# A minibinder against a Thermoactinomyces DUF2487 protein

A phenylalanine stood out at this site on the target, a DUF2487 domain-containing protein from Thermoactinomyces. Its ring projected from a helix toward a 69-residue helical minibinder, beside a short loop carrying a glycine and an arginine. All structures and outcomes here are computational, predicted by a model rather than measured in an assay.

Target sequence, possibly one domain of the protein: MRLDQINQDGWKEVAAFVDTLCLPVASVRIKEKDLDIKNGKMVRYFAEELEKTLTGRLLLLPSISYTGQNPEVFKSYFHEIIKDIRQSGFNYFVIVYDGRLKALVEESYGENEQNLLFHAMELSPEATQSEMEEETRKLYEKVLELWQHQS

Starting binder: FTEKEIKFFKKIAEIYVENFPDYEALSQAFQPIINRAKKKYGKKDVKKLLKSLEKINPDYFKKALEELN

The predicted pose of the binder on its target:
């Protein structure tokens, strides 16, 4: 299910079965009207493919698009967002994010965050169809593993 | 079960069977939905639901029905 498409009446009937939040972090840059959007499109594409594959258990959130240039401000913002969504009543949290943020995310979070999955999107925007299919498979397999290790 | 809830379960079952043709992957994805339905509605109602889903994937749903106890 996708948050920006939800009918509120339909949500009440199925909310108990939707246990996973997916947050895309799509990193958009605009400089002198030059649009750096390709990595962000890749992040959104794979988050959307994940939602299609796991429809019924996964709620896709709107992406975070502007991450700024200040790493400390981003880390503080990112920590606040993660803290807030972990208090939502959902059981599992999947962050699909631009691989250019990988060092920053890894400084903030360890491997064993309970019910929290970070997936860095490191594919080139020029990735082949085969590479894209493999990345889609890697992502949903990680989510299946996340679902098996419930606390 | 309401009419909307039954449509939801049928839709998800059809989608997951299509997307996860491997039995193990299908079970990993769908069994928790069955478990939550059992907790919310009770075993008898879930048995009726699973019987109605058998045509979608007899191998999986027949086995899931047997495991309900």
């Amino acid at each position: 299910m996708r948050l920006d498409q939800i009918n509120q009446d339909g949500w009440k009937e199925v909310a108990a079965f939707v246990d996973t939040l997916c947050l895309p972090v799509a990193s958009v840059r605009i400089k002198e009207k030059d649009l750096d959007i390709k990595n962000g499109k890749m992040v959104r594409y794979f988050a959307e493919e994940l939602e299609k594959t796991l429809t019924g258990r996964l709620l896709l959130l709107p992406s975070i698009s502007y991450t700024g240039q200040n790493p400390e401000v981003f880390k503080s913002y990112f920590h606040e967002i993660i803290k807030d969504i972990r208090q939502s009543g959902f059981n599992y949290f999947v962050i699909v994010y631009d691989g250019r943020l990988k060092a920053l995310v890894e400084e903030s979070y360890g491997e064993n965050e309970q019910n929290l999955l970070f997936h860095a999107m490191e594919l080139s925007p020029e990735a082949t169809q085969s590479e894209m299919e493999e990345e889609t498979r890697k992502l949903y397999e990680k989510v299946l593993e996340l679902w098996q290790h419930q606390s | 079960f309401t009419e909307k809830e039954i449509k939801f379960f049928k839709k998800i079952a059809e989608i997951y069977v299509e997307n996860f043709p491997d039995y193990e992957a299908l079970s990993q994805a769908f069994q928790p939905i069955i478990n939550r339905a059992k907790k919310k509605y009770g075993k008898k109602d879930v048995k009726k639901l699973l019987k109605s889903l058998e045509k979608i994937n007899p191998d999986y749903f027949k086995k899931a029905l047997e495991e309900l106890n």

That ring was the target's Phe17, and the loop ran from Thr55 through Gly56 to Arg57. Binder helix 1 stretched from the target's Glu13 to Thr53, while helix 2 crossed Arg57 between Gln148 and Asp19. Each mutant was made from the current lead, initially the starting binder, and compared with it. All mutations were in the binder.

## Phe8Ile + Ala29Asp

Phe8Ile + Ala29Asp ranked far lower, and the model could not place it reliably. Phe8, in helix 1, had rested against the target's Val14, Phe17 and Gly56, while the backbone of Ala29, in helix 2, had hydrogen-bonded to Arg57. Isoleucine may have underfilled the first patch, or aspartate may have put a charge in a tight spot.

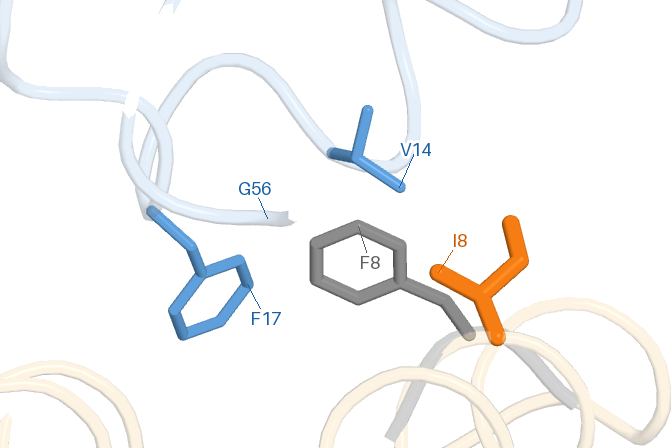
Phe8Ile laid onto the earlier pose, with the old side chain gray, the new one orange and the target's Val14, Phe17 and Gly56 blue. Here and below, any dashes link polar atoms that lie close in one sampled model; the discussion ignores those that don't recur across predictions.

## Phe8His + Arg36Leu

Phe8His + Arg36Leu was predicted to bind worse, with an uncertain pose. Histidine offered a smaller, more polar ring to the greasy patch around the target's Phe17. Leucine could not keep the salt bridge that Arg36, in helix 2, had made with the target's Asp19. Either loss could have been responsible.

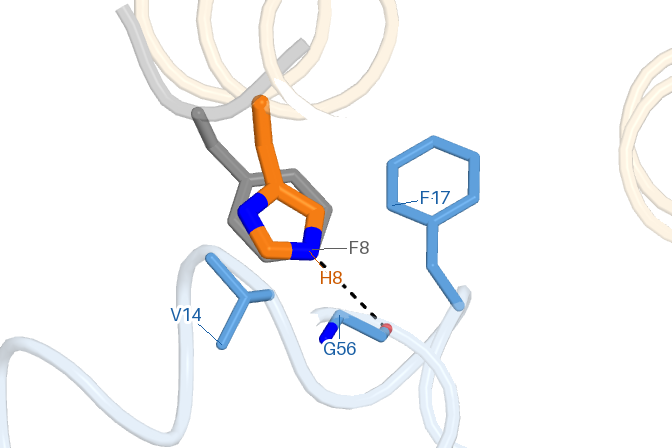
Phe8His with the target's Val14, Phe17 and Gly56.

## Arg36Phe + Lys40Arg

The model found Arg36Phe + Lys40Arg less likely to bind and settled on no clear pose. Lys40, further along helix 2, had only grazed the target's Glu13 and Phe17, and arginine preserved its charge. Loss of the Arg36 salt bridge was the likelier cause, though the pair could not prove it.

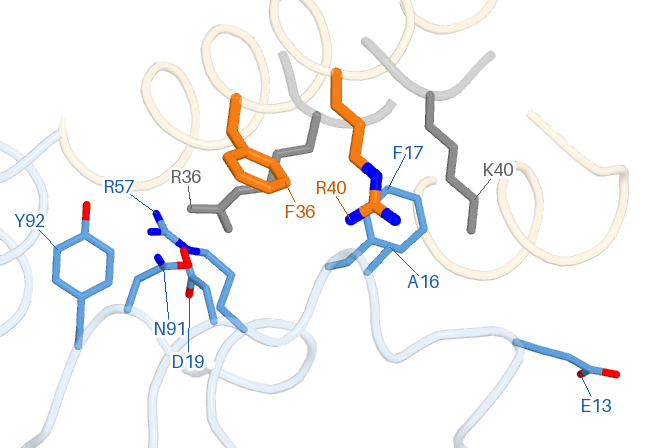
Arg36Phe + Lys40Arg near the target's Glu13, Phe17, Asp19 and Arg57.

## Tyr16Asp

Tyr16Asp ranked lower and had no dependable pose. Tyr16, in helix 1, had lain against the target's Leu54 and hydrogen-bonded to the backbone of Leu54 and Thr55. A short, charged aspartate probably could neither cover that surface nor make up for the water it would shed.

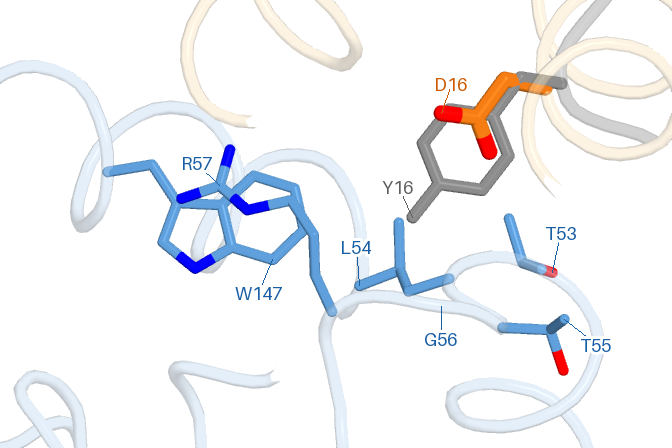
Tyr16Asp laid onto the earlier pose, beside the target's Leu54, Thr55 and Arg57.

## Arg36Tyr

Arg36Tyr was predicted to bind worse, and its placement was uncertain. This mutant isolated position 36. Tyrosine removed a positive charge close to the target's Arg57 and might have packed against Phe17, but it could not form a salt bridge with Asp19. That charge pair apparently outweighed the nearby repulsion.

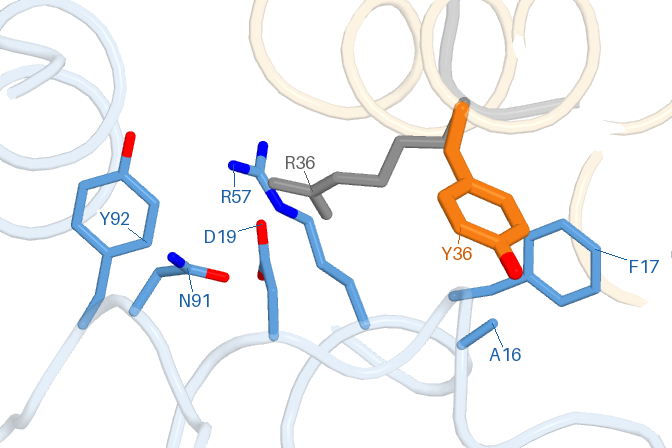
Arg36Tyr with the target's Phe17, Asp19 and Arg57.

## Ile15Phe

Ile15Phe ranked far lower, with no trustworthy pose. Ile15, in helix 1, had touched just the target's Thr55. A longer, rigid ring may have crowded the loop, although that modest contact did little to explain so large a drop.

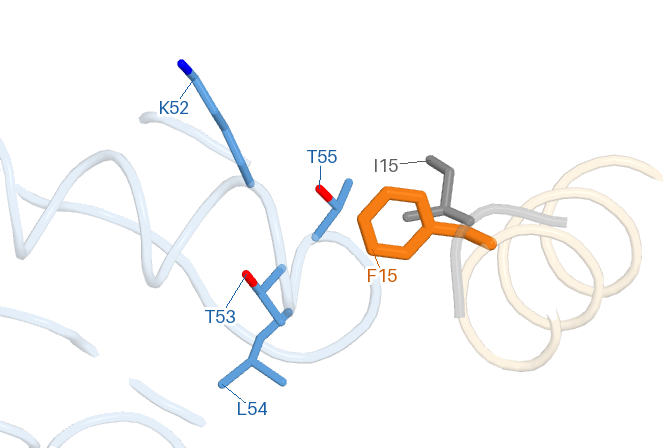
Ile15Phe with the target's Thr53, Leu54 and Thr55.

## Lys4Asn + Ala29Tyr

By the model, Lys4Asn + Ala29Tyr was much less likely to bind, and its position on the target was unresolved. Asparagine shortened and neutralized a helix 1 side chain that had leaned on the target's Glu13. Tyrosine added bulk where the Ala29 backbone had met Arg57. Both mutants that enlarged Ala29 fell sharply, hinting at limited room, but each carried a second mutation.

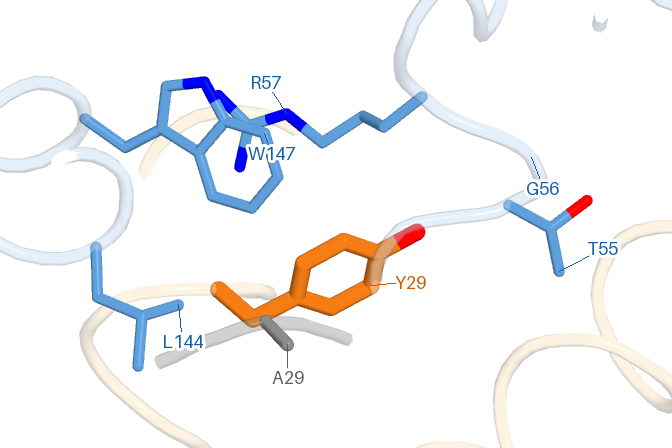
Ala29Tyr with the target's Arg57, Leu144 and Trp147.

## Gln28Asn + Tyr41Met

Gln28Asn + Tyr41Met ranked about level with the current lead and was not kept. Both sat in helix 2. Asn28 retained glutamine's contact with the target's Gln148 and added hydrogen bonds, one from its own backbone to Arg57 and one to the backbone of Leu144. Met41 lost tyrosine's faint touch on Phe17. Elsewhere, the binder's Lys4 paired with Glu13, and its Phe1 and Glu5 met Phe17 as Arg36 left that ring. These exchanges brought no net gain.

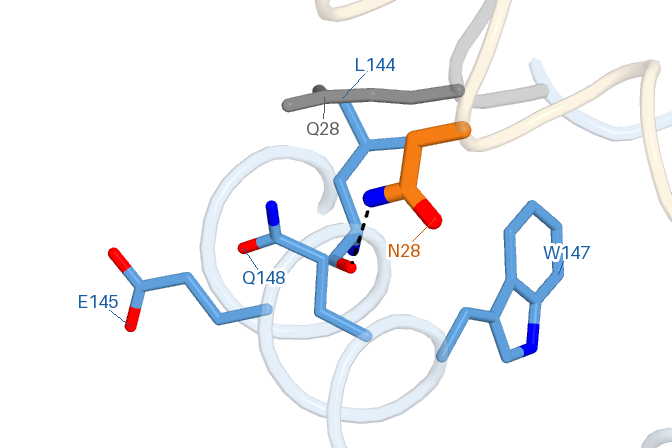
Gln28Asn with the target's Leu144, Trp147 and Gln148.

## Ile12Thr

Ile12Thr ranked higher and became the current lead. Both residues packed from helix 1 against the target's Gly56. Toward the binder's N-terminus, Thr2 now reached the target's Glu13, Lys4 reached Gly10 and Phe8 reached Met1, while Tyr16 lost its hydrogen bond to Thr55. Glycine leaves the backbone exposed, so a smaller, more polar partner may have let the helix settle more comfortably.

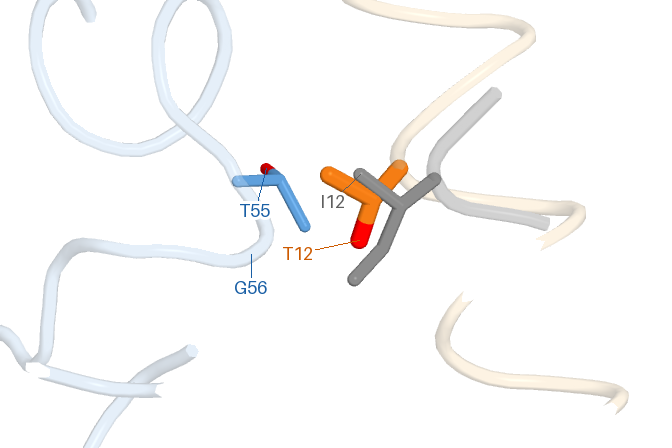
Ile12Thr with the target's Thr55 and Gly56.

## Lys4Tyr

Lys4Tyr was predicted to bind better and was carried forward. Tyrosine kept lysine's contacts with the target's Gly10 and Glu13 and added Val14, suggesting that a broad ring covered this helix face better than a flexible chain. The binder's Lys40 also gained a hydrogen bond to the Glu13 backbone. The gain came even though the binder's Glu5 now lay near the like charge of Glu13, Phe8 left Met1 and Ile33 left Phe17.

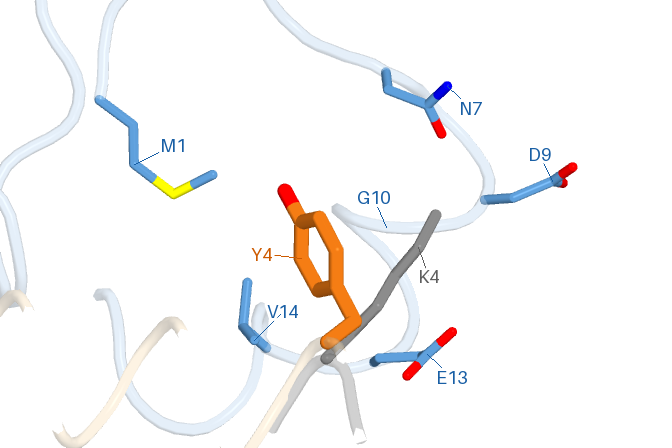
Lys4Tyr with the target's Gly10, Glu13 and Val14.

## Phe20Tyr

Phe20Tyr ranked lower. From the loop after helix 1, either ring contacted the target's Leu54, Tyr140 and Leu144, so the contacts alone did not explain the result. The hydroxyl may have been costly to bury in this hydrophobic patch, where it gained no hydrogen bond to the target.

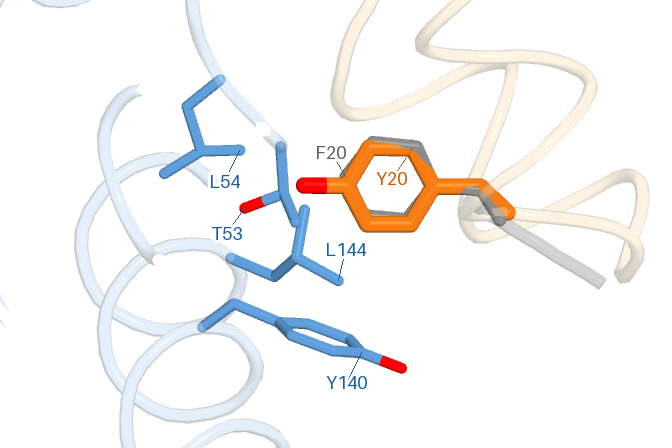
Phe20Tyr with the target's Leu54, Tyr140 and Leu144.

## Phe8Tyr

Phe8Tyr left predicted binding essentially unchanged, so Phe8 stayed. Tyrosine still met the target's Val14, Phe17 and Gly56, traded Val18 for Met1 and hydrogen-bonded to the Gly56 backbone. The binder's Ile33 regained Phe17. This hydroxyl found a partner, which perhaps just repaid the cost of burying it.

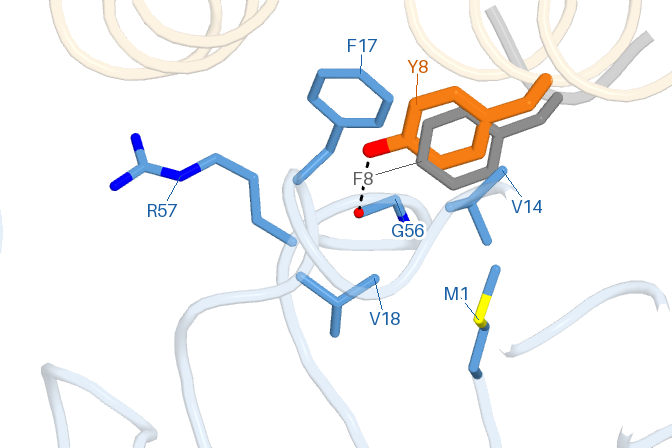
Phe8Tyr with the target's Met1, Val14, Phe17, Val18 and Gly56.

## Ile33Tyr

Ile33Tyr made binding less likely, by the model. In helix 2, isoleucine had rested on the target's Arg57. Tyrosine also reached Phe17 and Gly56, hydrogen-bonding to the glycine's backbone. However, the binder's Phe8 and Phe9 both lost Phe17, with Phe8 picking up Met1, and Tyr16 lost a hydrogen bond to the Arg57 backbone. The new ring seemed to gain its contacts at the expense of better ones.

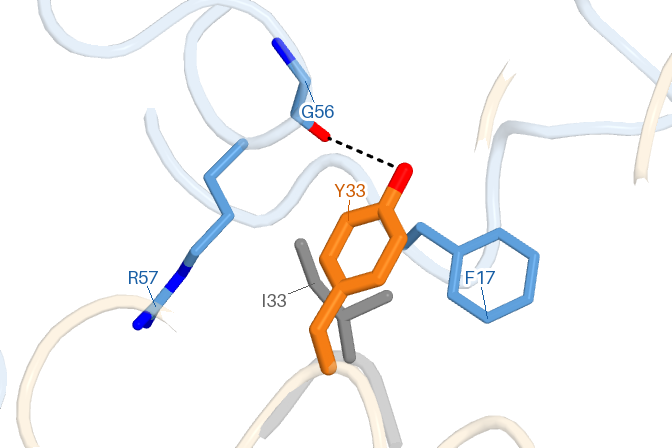
Ile33Tyr with the target's Phe17, Gly56 and Arg57.

## Gln28Ile

Gln28Ile ranked higher and took over as the current lead. Isoleucine preserved the contact with the target's Gln148 and added Trp147. The hydrogen bond to Arg57 survived because it used the binder's backbone. A nonpolar side chain plausibly suited the surface beside tryptophan better than an amide, consistent with the lack of gain in the earlier Asn28 double mutant.

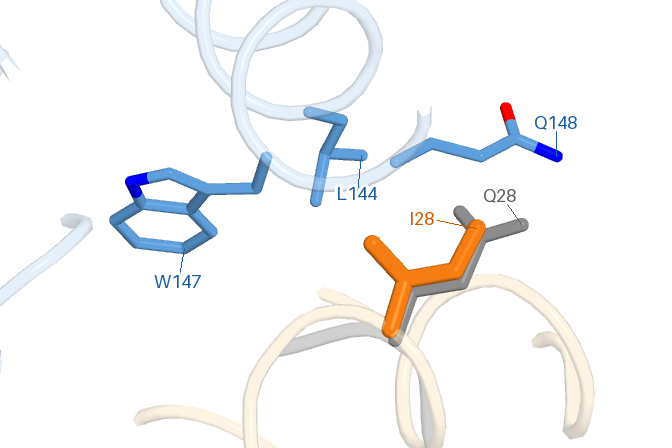
Gln28Ile with the target's Leu144, Trp147 and Gln148.

## Tyr16Phe

Tyr16Phe was predicted to bind about as well as the current lead, which kept its tyrosine. Phenylalanine still lay against the target's Leu54 and Arg57, but gave up Thr55 and the hydrogen bonds to all three residues' backbones. At the target's Thr53, the binder's Ile15 gained a contact and Asn19 lost a hydrogen bond. Read alongside Tyr16Asp, this suggested that the ring mattered more than the hydroxyl.

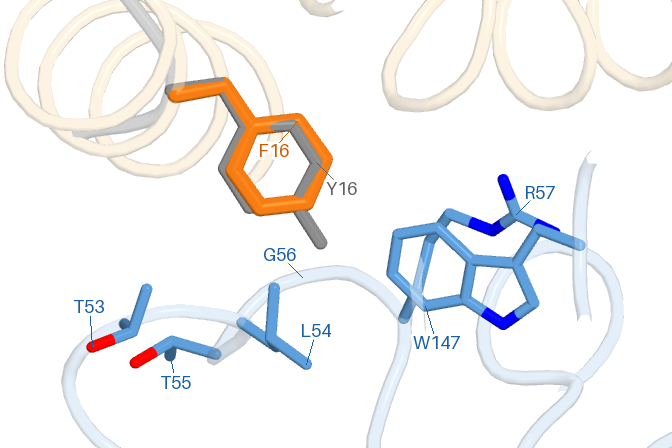
Tyr16Phe with the target's Thr53, Leu54, Thr55 and Arg57.

## Tyr16Phe + Asp59Glu

Tyr16Phe + Asp59Glu made no clear difference to the ranking and was set aside. Phe16 behaved as before, and the binder's Phe20 also touched the target's Thr53. Position 59, in helix 4, had no lasting target contact with either acid, consistent with its apparent lack of effect.

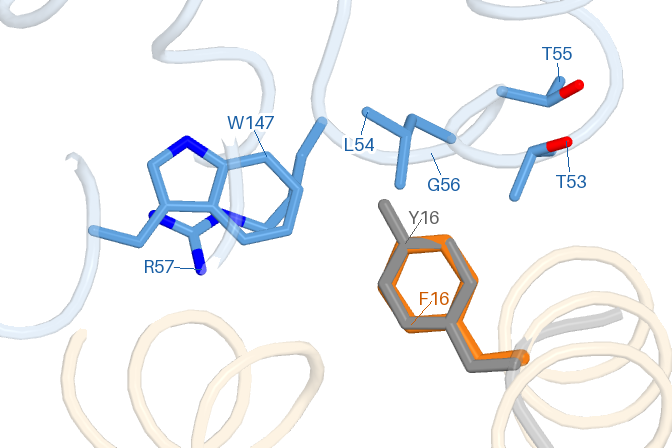
Tyr16Phe in the double mutant, with the target's Leu54, Thr55 and Arg57.

## Glu5Gln + Ala25Val

The model rated Glu5Gln + Ala25Val more likely to bind, and both mutations were kept. In helix 1, glutamine removed the like-charge pairing with the target's Glu13 and hydrogen-bonded to its backbone. In helix 2, valine packed against the target's Leu144, which alanine had scarcely reached. The binder's Phe20 gained Thr53, while Ile28 lost Trp147 and Lys40 lost its bond to Glu13. Less repulsion and fuller packing were both plausible causes, but neither was tested alone.

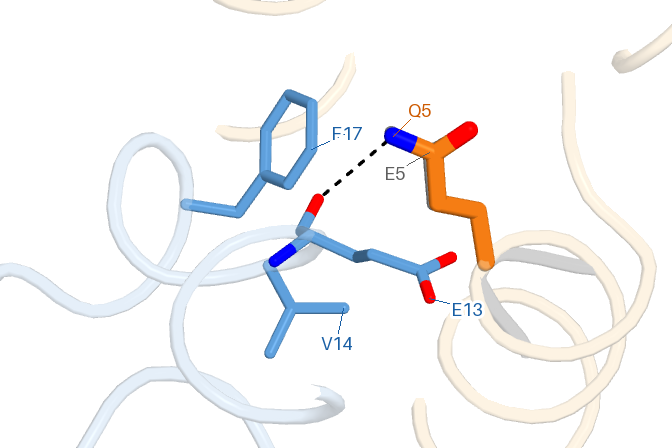
Glu5Gln with the target's Glu13, Val14 and Phe17.

## The final design

That mutant was the best overall, carrying Lys4Tyr + Glu5Gln + Ile12Thr + Ala25Val + Gln28Ile. It ranked far higher than the starting binder, with a confidently predicted interface.

Final binder: FTEYQIKFFKKTAEIYVENFPDYEVLSIAFQPIINRAKKKYGKKDVKKLLKSLEKINPDYFKKALEELN

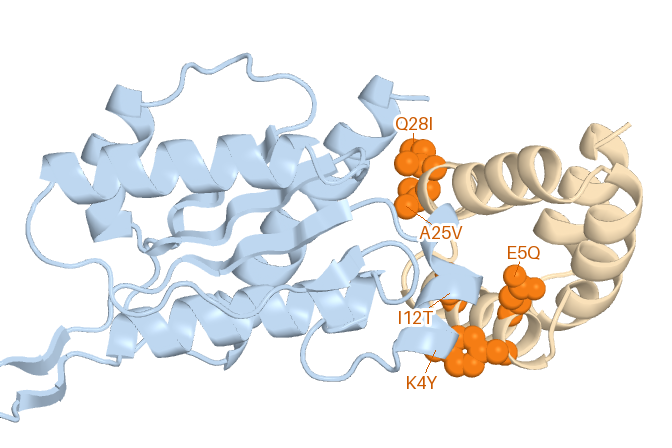
The final complex, with the target pale blue, the binder pale orange and the side chains that differ from the start as orange spheres.

## What this target wants from a binder

The predictions favored aromatic rings along one side of the binder: tyrosine at 4 over the target's Gly10, Glu13 and Val14, phenylalanine or tyrosine at 8 against Phe17, either ring at 16 against Leu54 and Arg57, and phenylalanine at 20 among Leu54, Tyr140 and Leu144. They also favored Arg36 opposite the target's Asp19, a small Thr12 over Gly56 and a nonpolar Ile28 near Leu144 and Gln148. Neutral Gln5 beside the target's Glu13 and Val25 against Leu144 were favored as a pair.

The predictions argued against replacing Arg36 with an uncharged residue, putting aspartate at 16, adding a hydroxyl at 20 or placing rings at 15 and 33. Less certainly, they favored leaving Ala29 small. Extra hydrogen bonds alone were a poor guide to predicted binding, especially when they came at the cost of packing on the target's Phe17.